Student: A histidine sits between a lysine and a leucine on one strand of our target, an EfeO-type cupredoxin-like domain-containing protein from Gammaproteobacteria. How does a nanobody approach it?

The target sequence: MRKFLLPAVAVAVLAGLWWWLKPVSGAPTEPQTRHYRLSFVDGQYQGPETLTAYQGDTVQFDVFSDQDDAMHVHGYEKHLVLPSGATAVLRFTAENSGRFMLELHGSDLQFGALEVYPRR

The starting nanobody: QVQLQESGGGLVQPGGSLRLSCAASGFTISDVLMSWVRQAPGEGREWVSSIESDDGETYYDDSVKGRFTIARDNVKNTLYLLMDSLKSDDTAVYYCTTYFYDSGTGKLDLVWGQGTQVTVSS

Here is the predicted structure of the unmutated complex.
């Protein structure tokens, strides 16, 4: 009567381990354009804290601020002036992998990071 | 009074060249980061190029690398954008811009010119 309980538990454990250990999908093989919308309203950031891309992707930030400000992408040394009430656009190729801090200068706010993963 | 005034825009054919100028007054352009930004109809204001204060390191949007050159003349206090191999996608109003940050007040002041139109069409 108990001969099937032990095999069933073993199968469940192995299936769980397989699911846990199965390889995740790798990076896309072709560069893509990554489009991010960032918003700063009433001193509040509305957007992801971590923005992800793969090396070789084009990154585009569409940035709105209700106050005059400037955004800095550390490491890539990109600076985007943010006129109050208008959308500003920054576009570049993410050639270097790593984690790059995103900052608003006028607010002295480190609001997030760009993570660029190596491409297989 | 801090001011920026762009000039040098115009109508050119594809493959043509233009030199944009941005006369600055009320501050020294080598003391701040200076940028060129462009805006096509119905689009946001797109960063094109910057030149750092002090060391003058230059940065470009990938779509203009090798075609555009940002430069400054500290004697004339004037920023330039030398544009070669112009494409229809370069059609826009071009602005020079900078910002000042006062750490004492936490205030950031943007300065924009009025812009100069560049039109690339056959």
């Amino acid at each position: 009567m108990r001969k099937f309980l032990l095999p069933a538990v073993a199968v469940a454990v192995l299936a769980g381990l397989w699911w846990w250990l199965k390889p995740v999908s790798g990076a896309p093989t072709e560069p893509q354009t990554r489009h991010y919308r960032l918003s700063f309203v009433d001193g509040q950031y509305q957007g992801p804290e971590t923005l992800t891309a793969y090396q070789g992707d084009t990154v585009q930030f569409d940035v709105f601020s209700d106050q005059d400000d400037a955004m800095h992408v550390h490491g890539y040394e990109k600076h985007l002036v943010l006129p109050s009430g208008a959308t500003a656009v920054l576009r570049f190729t993410a050639e270097n992998s790593g984690r790059f801090m995103l900052e608003l200068h006028g607010s002295d706010l480190q609001f997030g990071a760009l993570e660029v993963y190596p491409r297989r | 009074q801090v001011q920026l005034q762009e000039s040098g825009g115009g109508l050119v054919q594809p493959g043509g060249s233009l030199r944009l100028s941005c006369a600055a007054s009320g501050f020294t352009i080598s003391d701040v980061l200076m940028s060129w930004v462009r805006q096509a109809p119905g689009e946001g204001r797109e960063w094109v190029s910057s030149i750092e204060s002090d060391d003058g390191e230059t940065y470009y949007d990938d779509s203009v690398k090798g075609r555009f050159t940002i430069a400054r003349d500290n004697v004339k206090n004037t920023l330039y954008l030398l544009m070669d191999s112009l494409k229809s996608d370069d059609t826009a109003v071009y602005y020079c811009t900078t910002y000042f940050y006062d750490s004492g007040t936490g205030k950031l002041d943007l300065v924009w010119g009025q812009g100069t139109q560049v039109t690339v069409s056959s």

Tutor: All structures and outcomes here are predicted, and none is measured. Numbering runs sequentially along each chain, not by an antibody scheme. That histidine, His79, meets binder Leu33. The binder's framework pairs its backbone with target Thr87 and Val89, while its CDR3 loop covers target Ala70, Val81 and His105. Each variant modifies the best design so far, the parent sequence.

Student: What does Y59Q do in CDR2?

Tutor: It is predicted to bind better and becomes the parent sequence. The tyrosine lay against target Glu77; glutamine instead meets Leu90 and Arg91, hydrogen bonding to the latter's backbone. The binder shifts, giving up the framework's backbone pairing while its Leu33 gains target Leu80 and Val81, and its Val37 reaches Pro83. The benefit may come from this whole rearrangement.

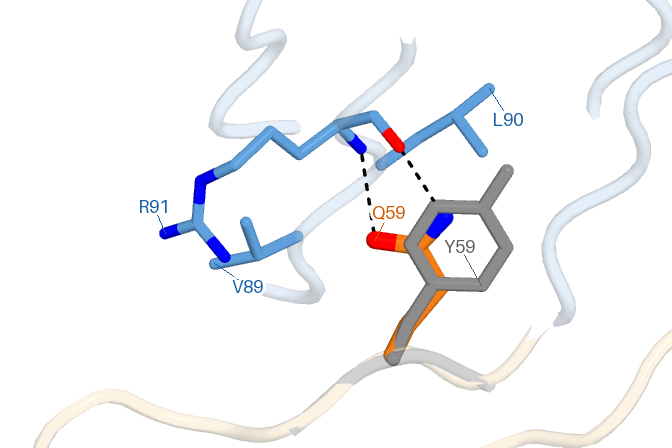
Y59Q, with the old binder laid onto the new pose: old side chain gray, new one orange, and target Val89, Leu90 and Arg91 blue. Throughout, dashed lines are the polar contacts of just the one model drawn; only those that persist from model to model count as bonds in the text.

Student: And L33T/S53L/Y99L?

Tutor: That ranks far lower. Binder Leu53 gains target His79, but Thr33 only grazes the strand that leucine covered. At binder position 99, leucine keeps target Ala70 and adds Asp69, yet loses Val81 and His105. The smaller side chains may leave gaps, though their effects aren't separated.

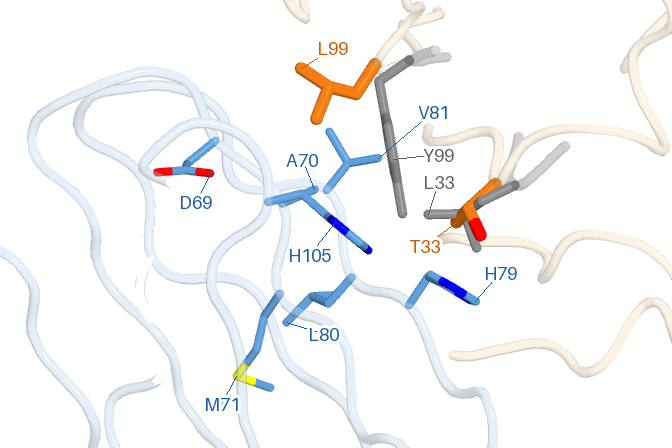
Y99L and L33T beside target Ala70, His79, Val81 and His105.

Student: What about L110R alone?

Tutor: It is predicted to bind far worse. The CDR3 leucine rested against target Asp68 and Val81, and with arginine the binder has no reliable placement. A nearby aspartate might seem to invite a positive charge, but that charge probably sits poorly beside the valine.

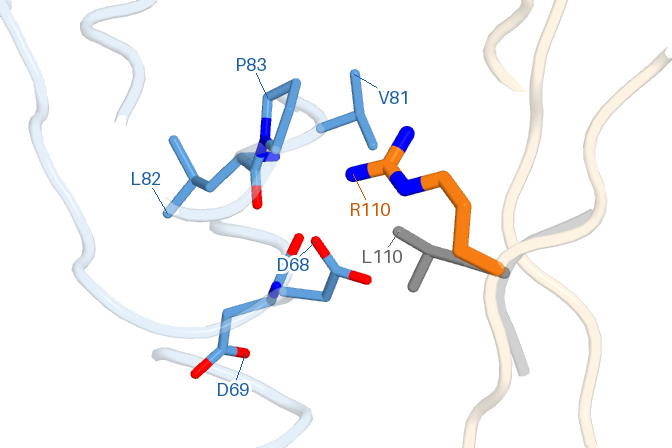
L110R laid onto the earlier pose, near target Asp68, Val81 and Pro83.

Student: How does E52Y/D55Y fare?

Tutor: It underperforms badly in silico, leaving the pose uncertain. Binder Glu52 hydrogen bonded to target His79 through both backbone and side chain, and binder Asp55 formed a salt bridge with Lys78. Bulky, neutral rings probably fit this polar patch poorly.

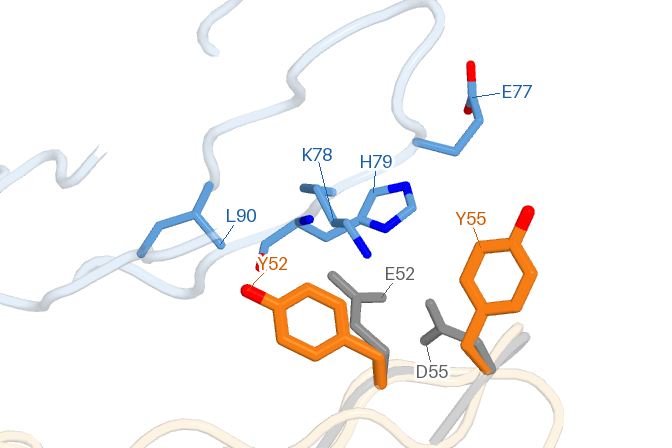
E52Y/D55Y overlaid on the earlier pose, by target Lys78 and His79.

Student: What happens with E57D/Q59L/L108I?

Tutor: It ranks lower. Binder position 57 loses its salt bridge to target Lys78, Leu59 has no side-chain group to hydrogen bond with target Arg91, and Ile108 loses target Ala70. The framework returns to its original backbone pairing, which suggests that the glutamine helped hold the newer pose.

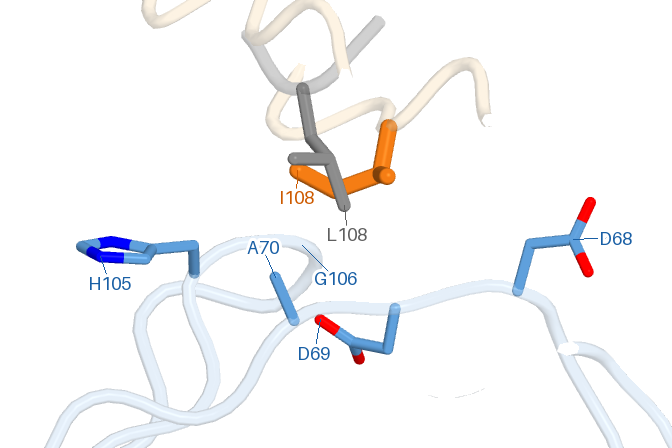
L108I among target Asp69, Ala70, His105 and Gly106.

Student: And D55Q/E57G/Y99S?

Tutor: Predicted binding is much worse, and no dependable complex emerges. Two acids that paired with target Lys78 disappear, along with the ring covering Ala70, Val81 and His105. Either loss could matter.

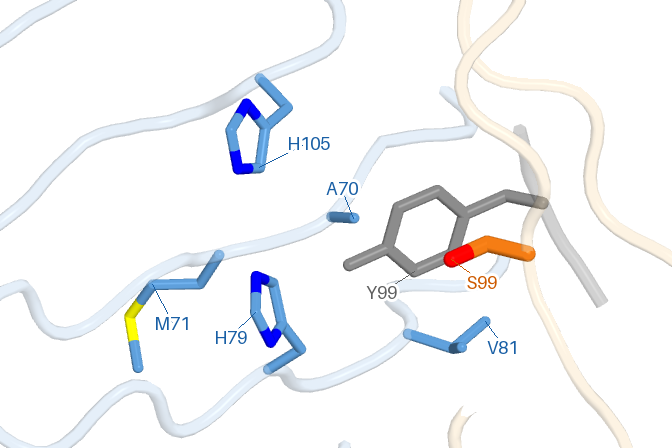
Y99S with target Ala70, His79, Val81 and His105.

Student: What does Y99S do by itself?

Tutor: It also ranks far lower. Serine only brushes target Ala70 and Val81 and no longer reaches His105. This isolates binder Tyr99 as important, presumably because its broad ring spans a surface that serine cannot.

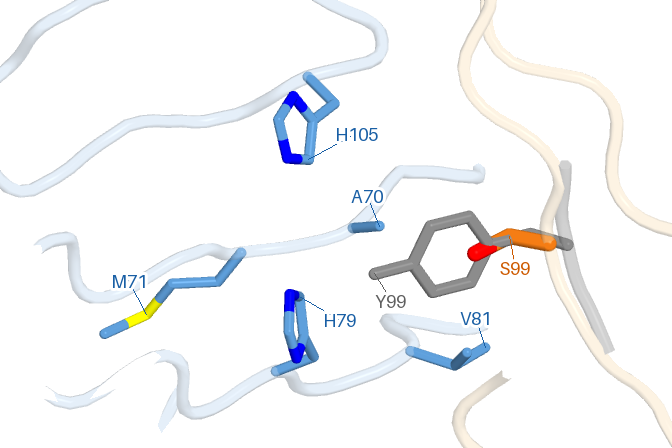
Y99S alone, facing target Ala70, Val81 and His105.

Student: How about E57I/Q59Y/Y99L?

Tutor: The variant falls far below the parent sequence in silico. It removes an acid paired with target Lys78, the amide bonded to Arg91 and the ring over Val81. With no trustworthy pose, the new residues' contacts are unknown.

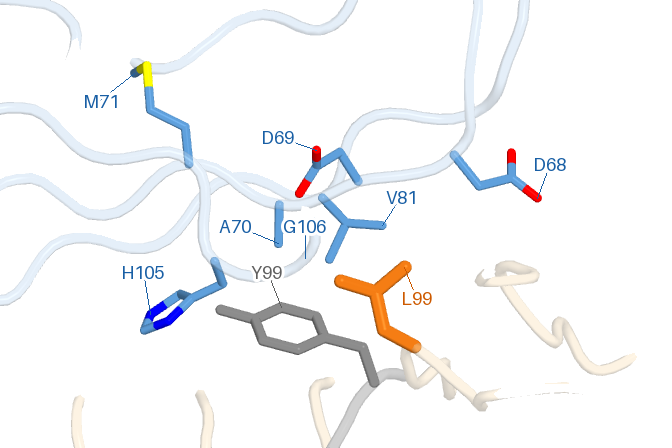
Y99L near target Asp69, Ala70, Val81 and His105.

Student: What if the aromatic ring moves, as in Y99I/L108Y?

Tutor: That is predicted to bind much worse. Binder Ile99 keeps only target Ala70. Binder Tyr108 keeps only His105, where leucine also touched Asp69, Ala70 and Gly106. The loop has nearly the same composition, so the placement of each shape seems to matter.

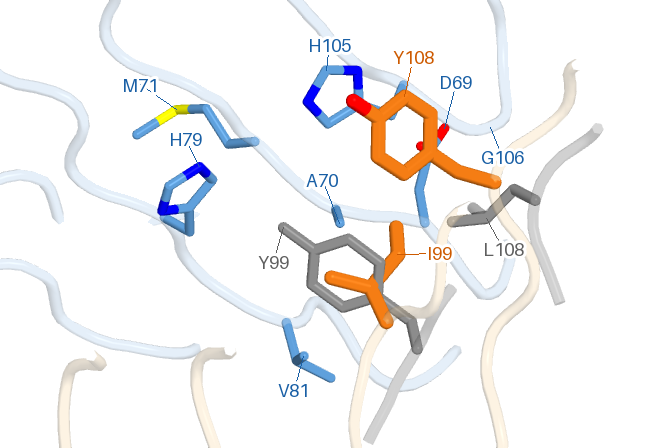
Y99I/L108Y beside target Ala70, Val81, His105 and Gly106.

Student: And E52W/Y99L/Y101Q?

Tutor: It ranks far lower, without a settled binding mode. The acid bonded to target His79 goes, as do two tyrosines that lay against His105. The blame can't be divided among them.

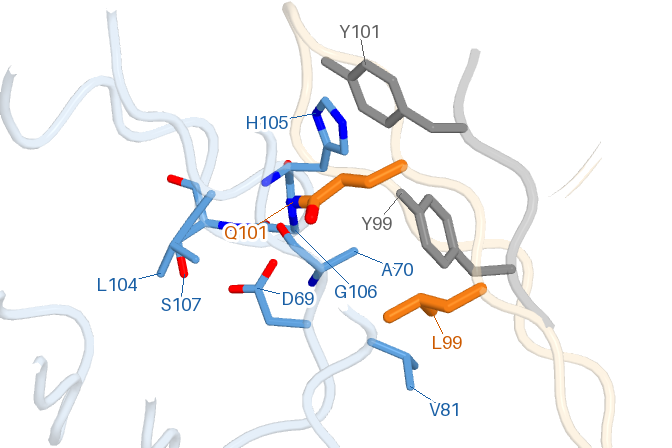
Y99L and Y101Q laid onto the earlier pose, near target Ala70, Val81 and His105.

Student: What comes of S50Q/E57D?

Tutor: It outperforms the parent sequence in silico, and both changes are carried forward. Binder Ser50 had no lasting contact, whereas glutamine reaches target Leu80 and hydrogen bonds to the backbone of His79 and Val81. An amide can both donate and accept, which suits an exposed strand edge. Binder Asp57 keeps the salt bridge to target Lys78, so Gln50 is the likelier contributor, though it isn't tested alone. Some contacts lapse, including binder Tyr99's with target His105.

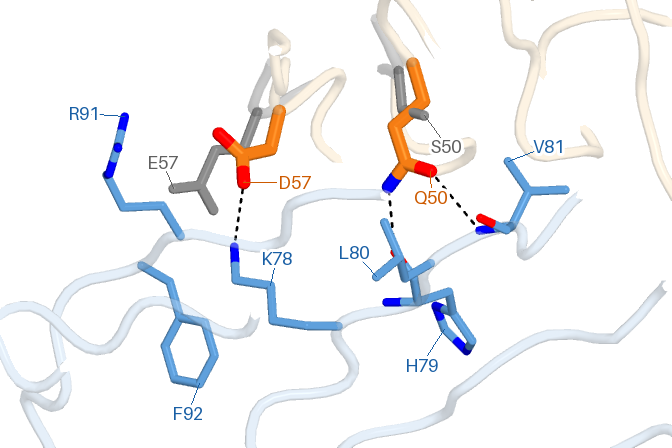
S50Q/E57D along target Lys78, His79, Leu80 and Val81.

Student: Where does Q50V/Q59E land?

Tutor: Far lower in the ranking. Valine cannot make glutamine's hydrogen bonds to the strand, and binder Glu59 leaves target Leu90 and Arg91 to pair with Lys78. The framework again reverts to its original pairing. The new salt bridge apparently doesn't make up for the two amides.

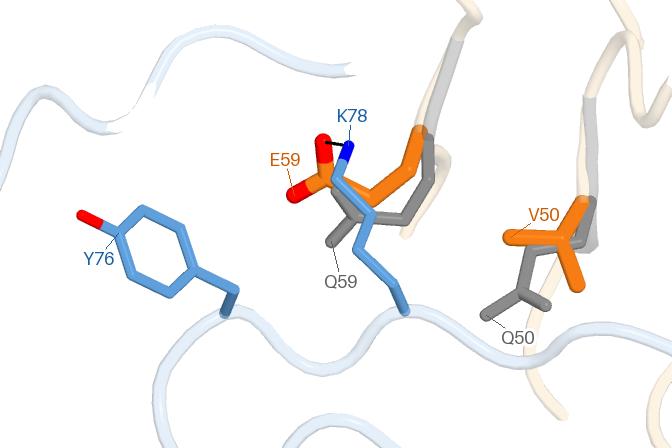
Q50V/Q59E, with the old binder laid onto the new pose, near target Tyr76 and Lys78.

Student: What does Y99I/L108Y do on this parent sequence?

Tutor: It underperforms in silico. As before, isoleucine holds only target Ala70 and tyrosine only His105. Gains elsewhere, including a hydrogen bond from binder Trp112 to target Asp68, seem insufficient to offset the thinner CDR3 packing.

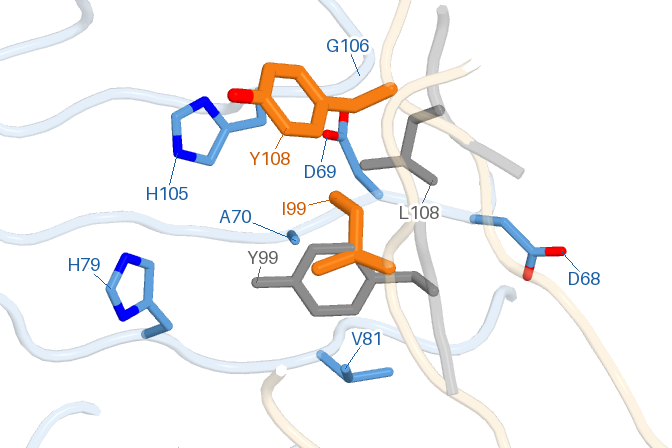
Y99I/L108Y with target Asp69, Ala70, Val81 and His105.

Student: And D57Y/Y101R/G106R?

Tutor: It ranks about the same, so the parent sequence stays. Binder Tyr57 trades the salt bridge for packing against target Lys78 and a hydrogen bond to Arg91's backbone. Binder Arg101 only skims target His105, where tyrosine made firmer contact, and binder position 106 remains peripheral. These positions may be tolerant, or gains and losses may cancel.

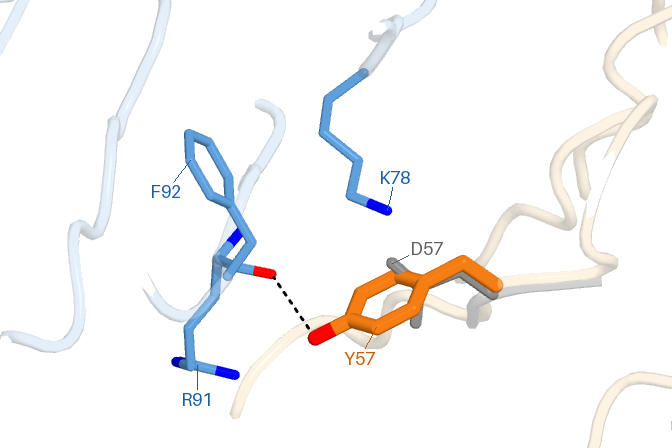
D57Y beside target Lys78, Arg91 and Phe92.

Student: What about T97I/G104A/L110Y?

Tutor: This variant is predicted to bind better, and all three changes enter the parent sequence. Binder Leu110 was touching only target Asp68. Tyrosine also covers Asp69, Val81 and Pro83, and hydrogen bonds to the backbone of Asp69 and Leu82. A neutral ring with a polar tip plausibly suits this mixed surface better than arginine did. Binder Ile97 adds a contact with target Pro83 that threonine lacked, while position 104 still has no stable partner. No single change can take the credit.

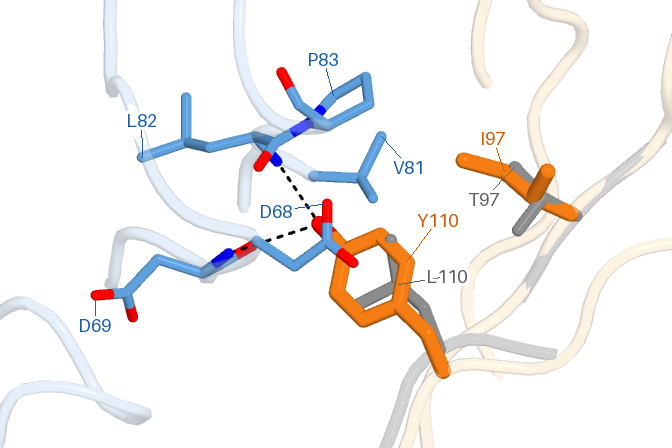
L110Y and T97I against target Asp68, Asp69, Val81, Leu82 and Pro83.

Student: How does Q50Y/Y110N compare?

Tutor: It ranks much lower. Binder Tyr50 touches target Leu80 and Leu90 but loses the backbone hydrogen bonds, and binder Asn110 hardly reaches the patch that tyrosine filled. Binder Trp47 also loses target Leu80 and Pro83, so the disturbance seems to spread.

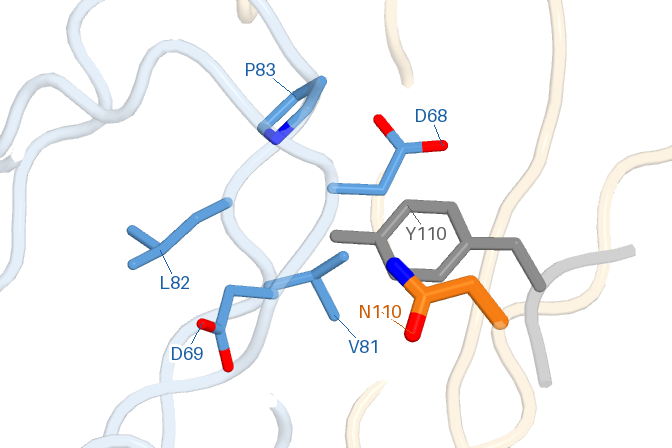
Y110N near target Asp68, Asp69, Val81 and Leu82.

Student: And Q50F/D57W?

Tutor: It underperforms heavily in silico. Phenylalanine likewise meets target Leu80 and Leu90 without bonding to the strand. Tryptophan replaces the salt bridge with packing against target Lys78, Arg91 and Phe92, and binder Glu52 loses a hydrogen bond to target His79. Added hydrophobic surface appears a poor substitute for these polar pairings.

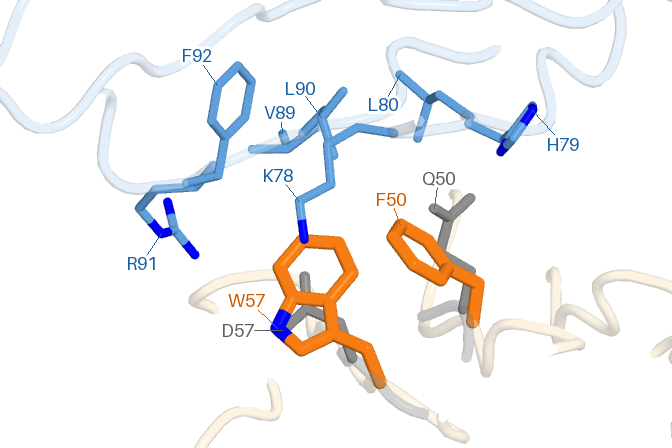
Q50F/D57W beside target Lys78, Leu80, Leu90, Arg91 and Phe92.

Student: What does Q50S/L108Y/Y110L do?

Tutor: It is predicted to bind far worse. The two reversions remove hydrogen bonds to the target backbone, although binder Leu110 still rests on target Asp68, Val81 and Pro83. Binder Tyr108 has no consistent contact, where leucine reached from target Asp69 and Ala70 to His105 and Gly106.

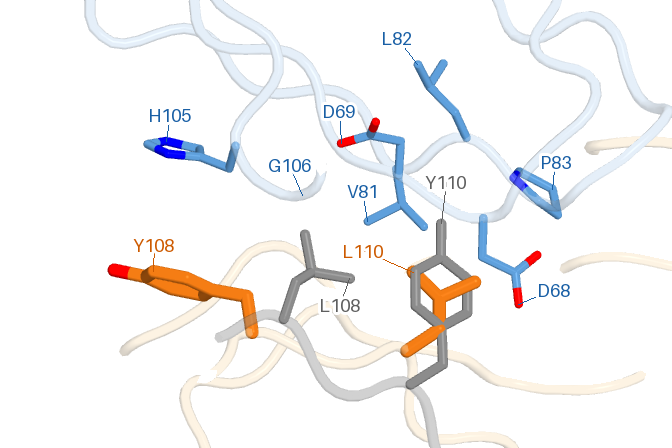
Y110L and L108Y with target Asp68, Val81, Pro83 and His105.

Student: Which design comes out best overall?

Tutor: The one carrying S50Q/E57D/Y59Q/T97I/G104A/L110Y. It ranks far higher than the start, and its interface is predicted with confidence.

Its sequence: QVQLQESGGGLVQPGGSLRLSCAASGFTISDVLMSWVRQAPGEGREWVSQIESDDGDTQYDDSVKGRFTIARDNVKNTLYLLMDSLKSDDTAVYYCITYFYDSATGKLDYVWGQGTQVTVSS

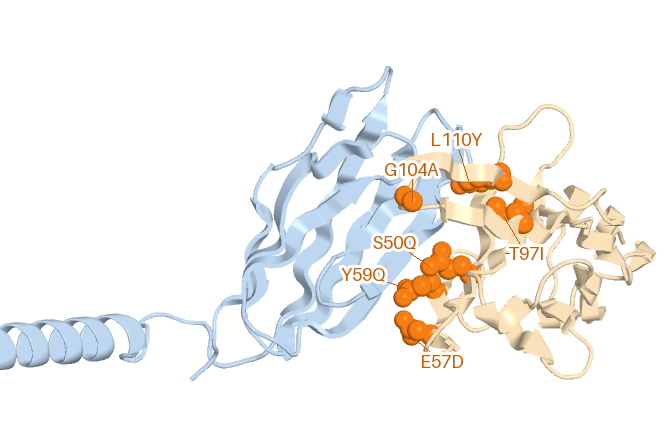
The whole final complex, with the target pale blue, the binder pale orange and side chains that differ from the start as orange spheres.

Student: So what does this target want from a binder?

Tutor: The predictions favor side chains that hydrogen bond to its exposed backbone while packing beside it: binder Gln50 at target His79 and Val81, binder Gln59 at Arg91, and binder Tyr110 at Asp69 and Leu82. They also favor acids at binder positions 52 and 55, facing target His79 and Lys78, while position 57 seems less strict. For packing, they favor the binder's aromatic Tyr99 over target Ala70 and Val81, supported by its aliphatic Leu33, Ile97 and Leu108.

Single changes argue against serine at binder position 99 and arginine at 110. Combined changes also warn, less directly, against aliphatic residues at 99, aromatic rings at 50, 52 or 108, and giving up the glutamine at 59.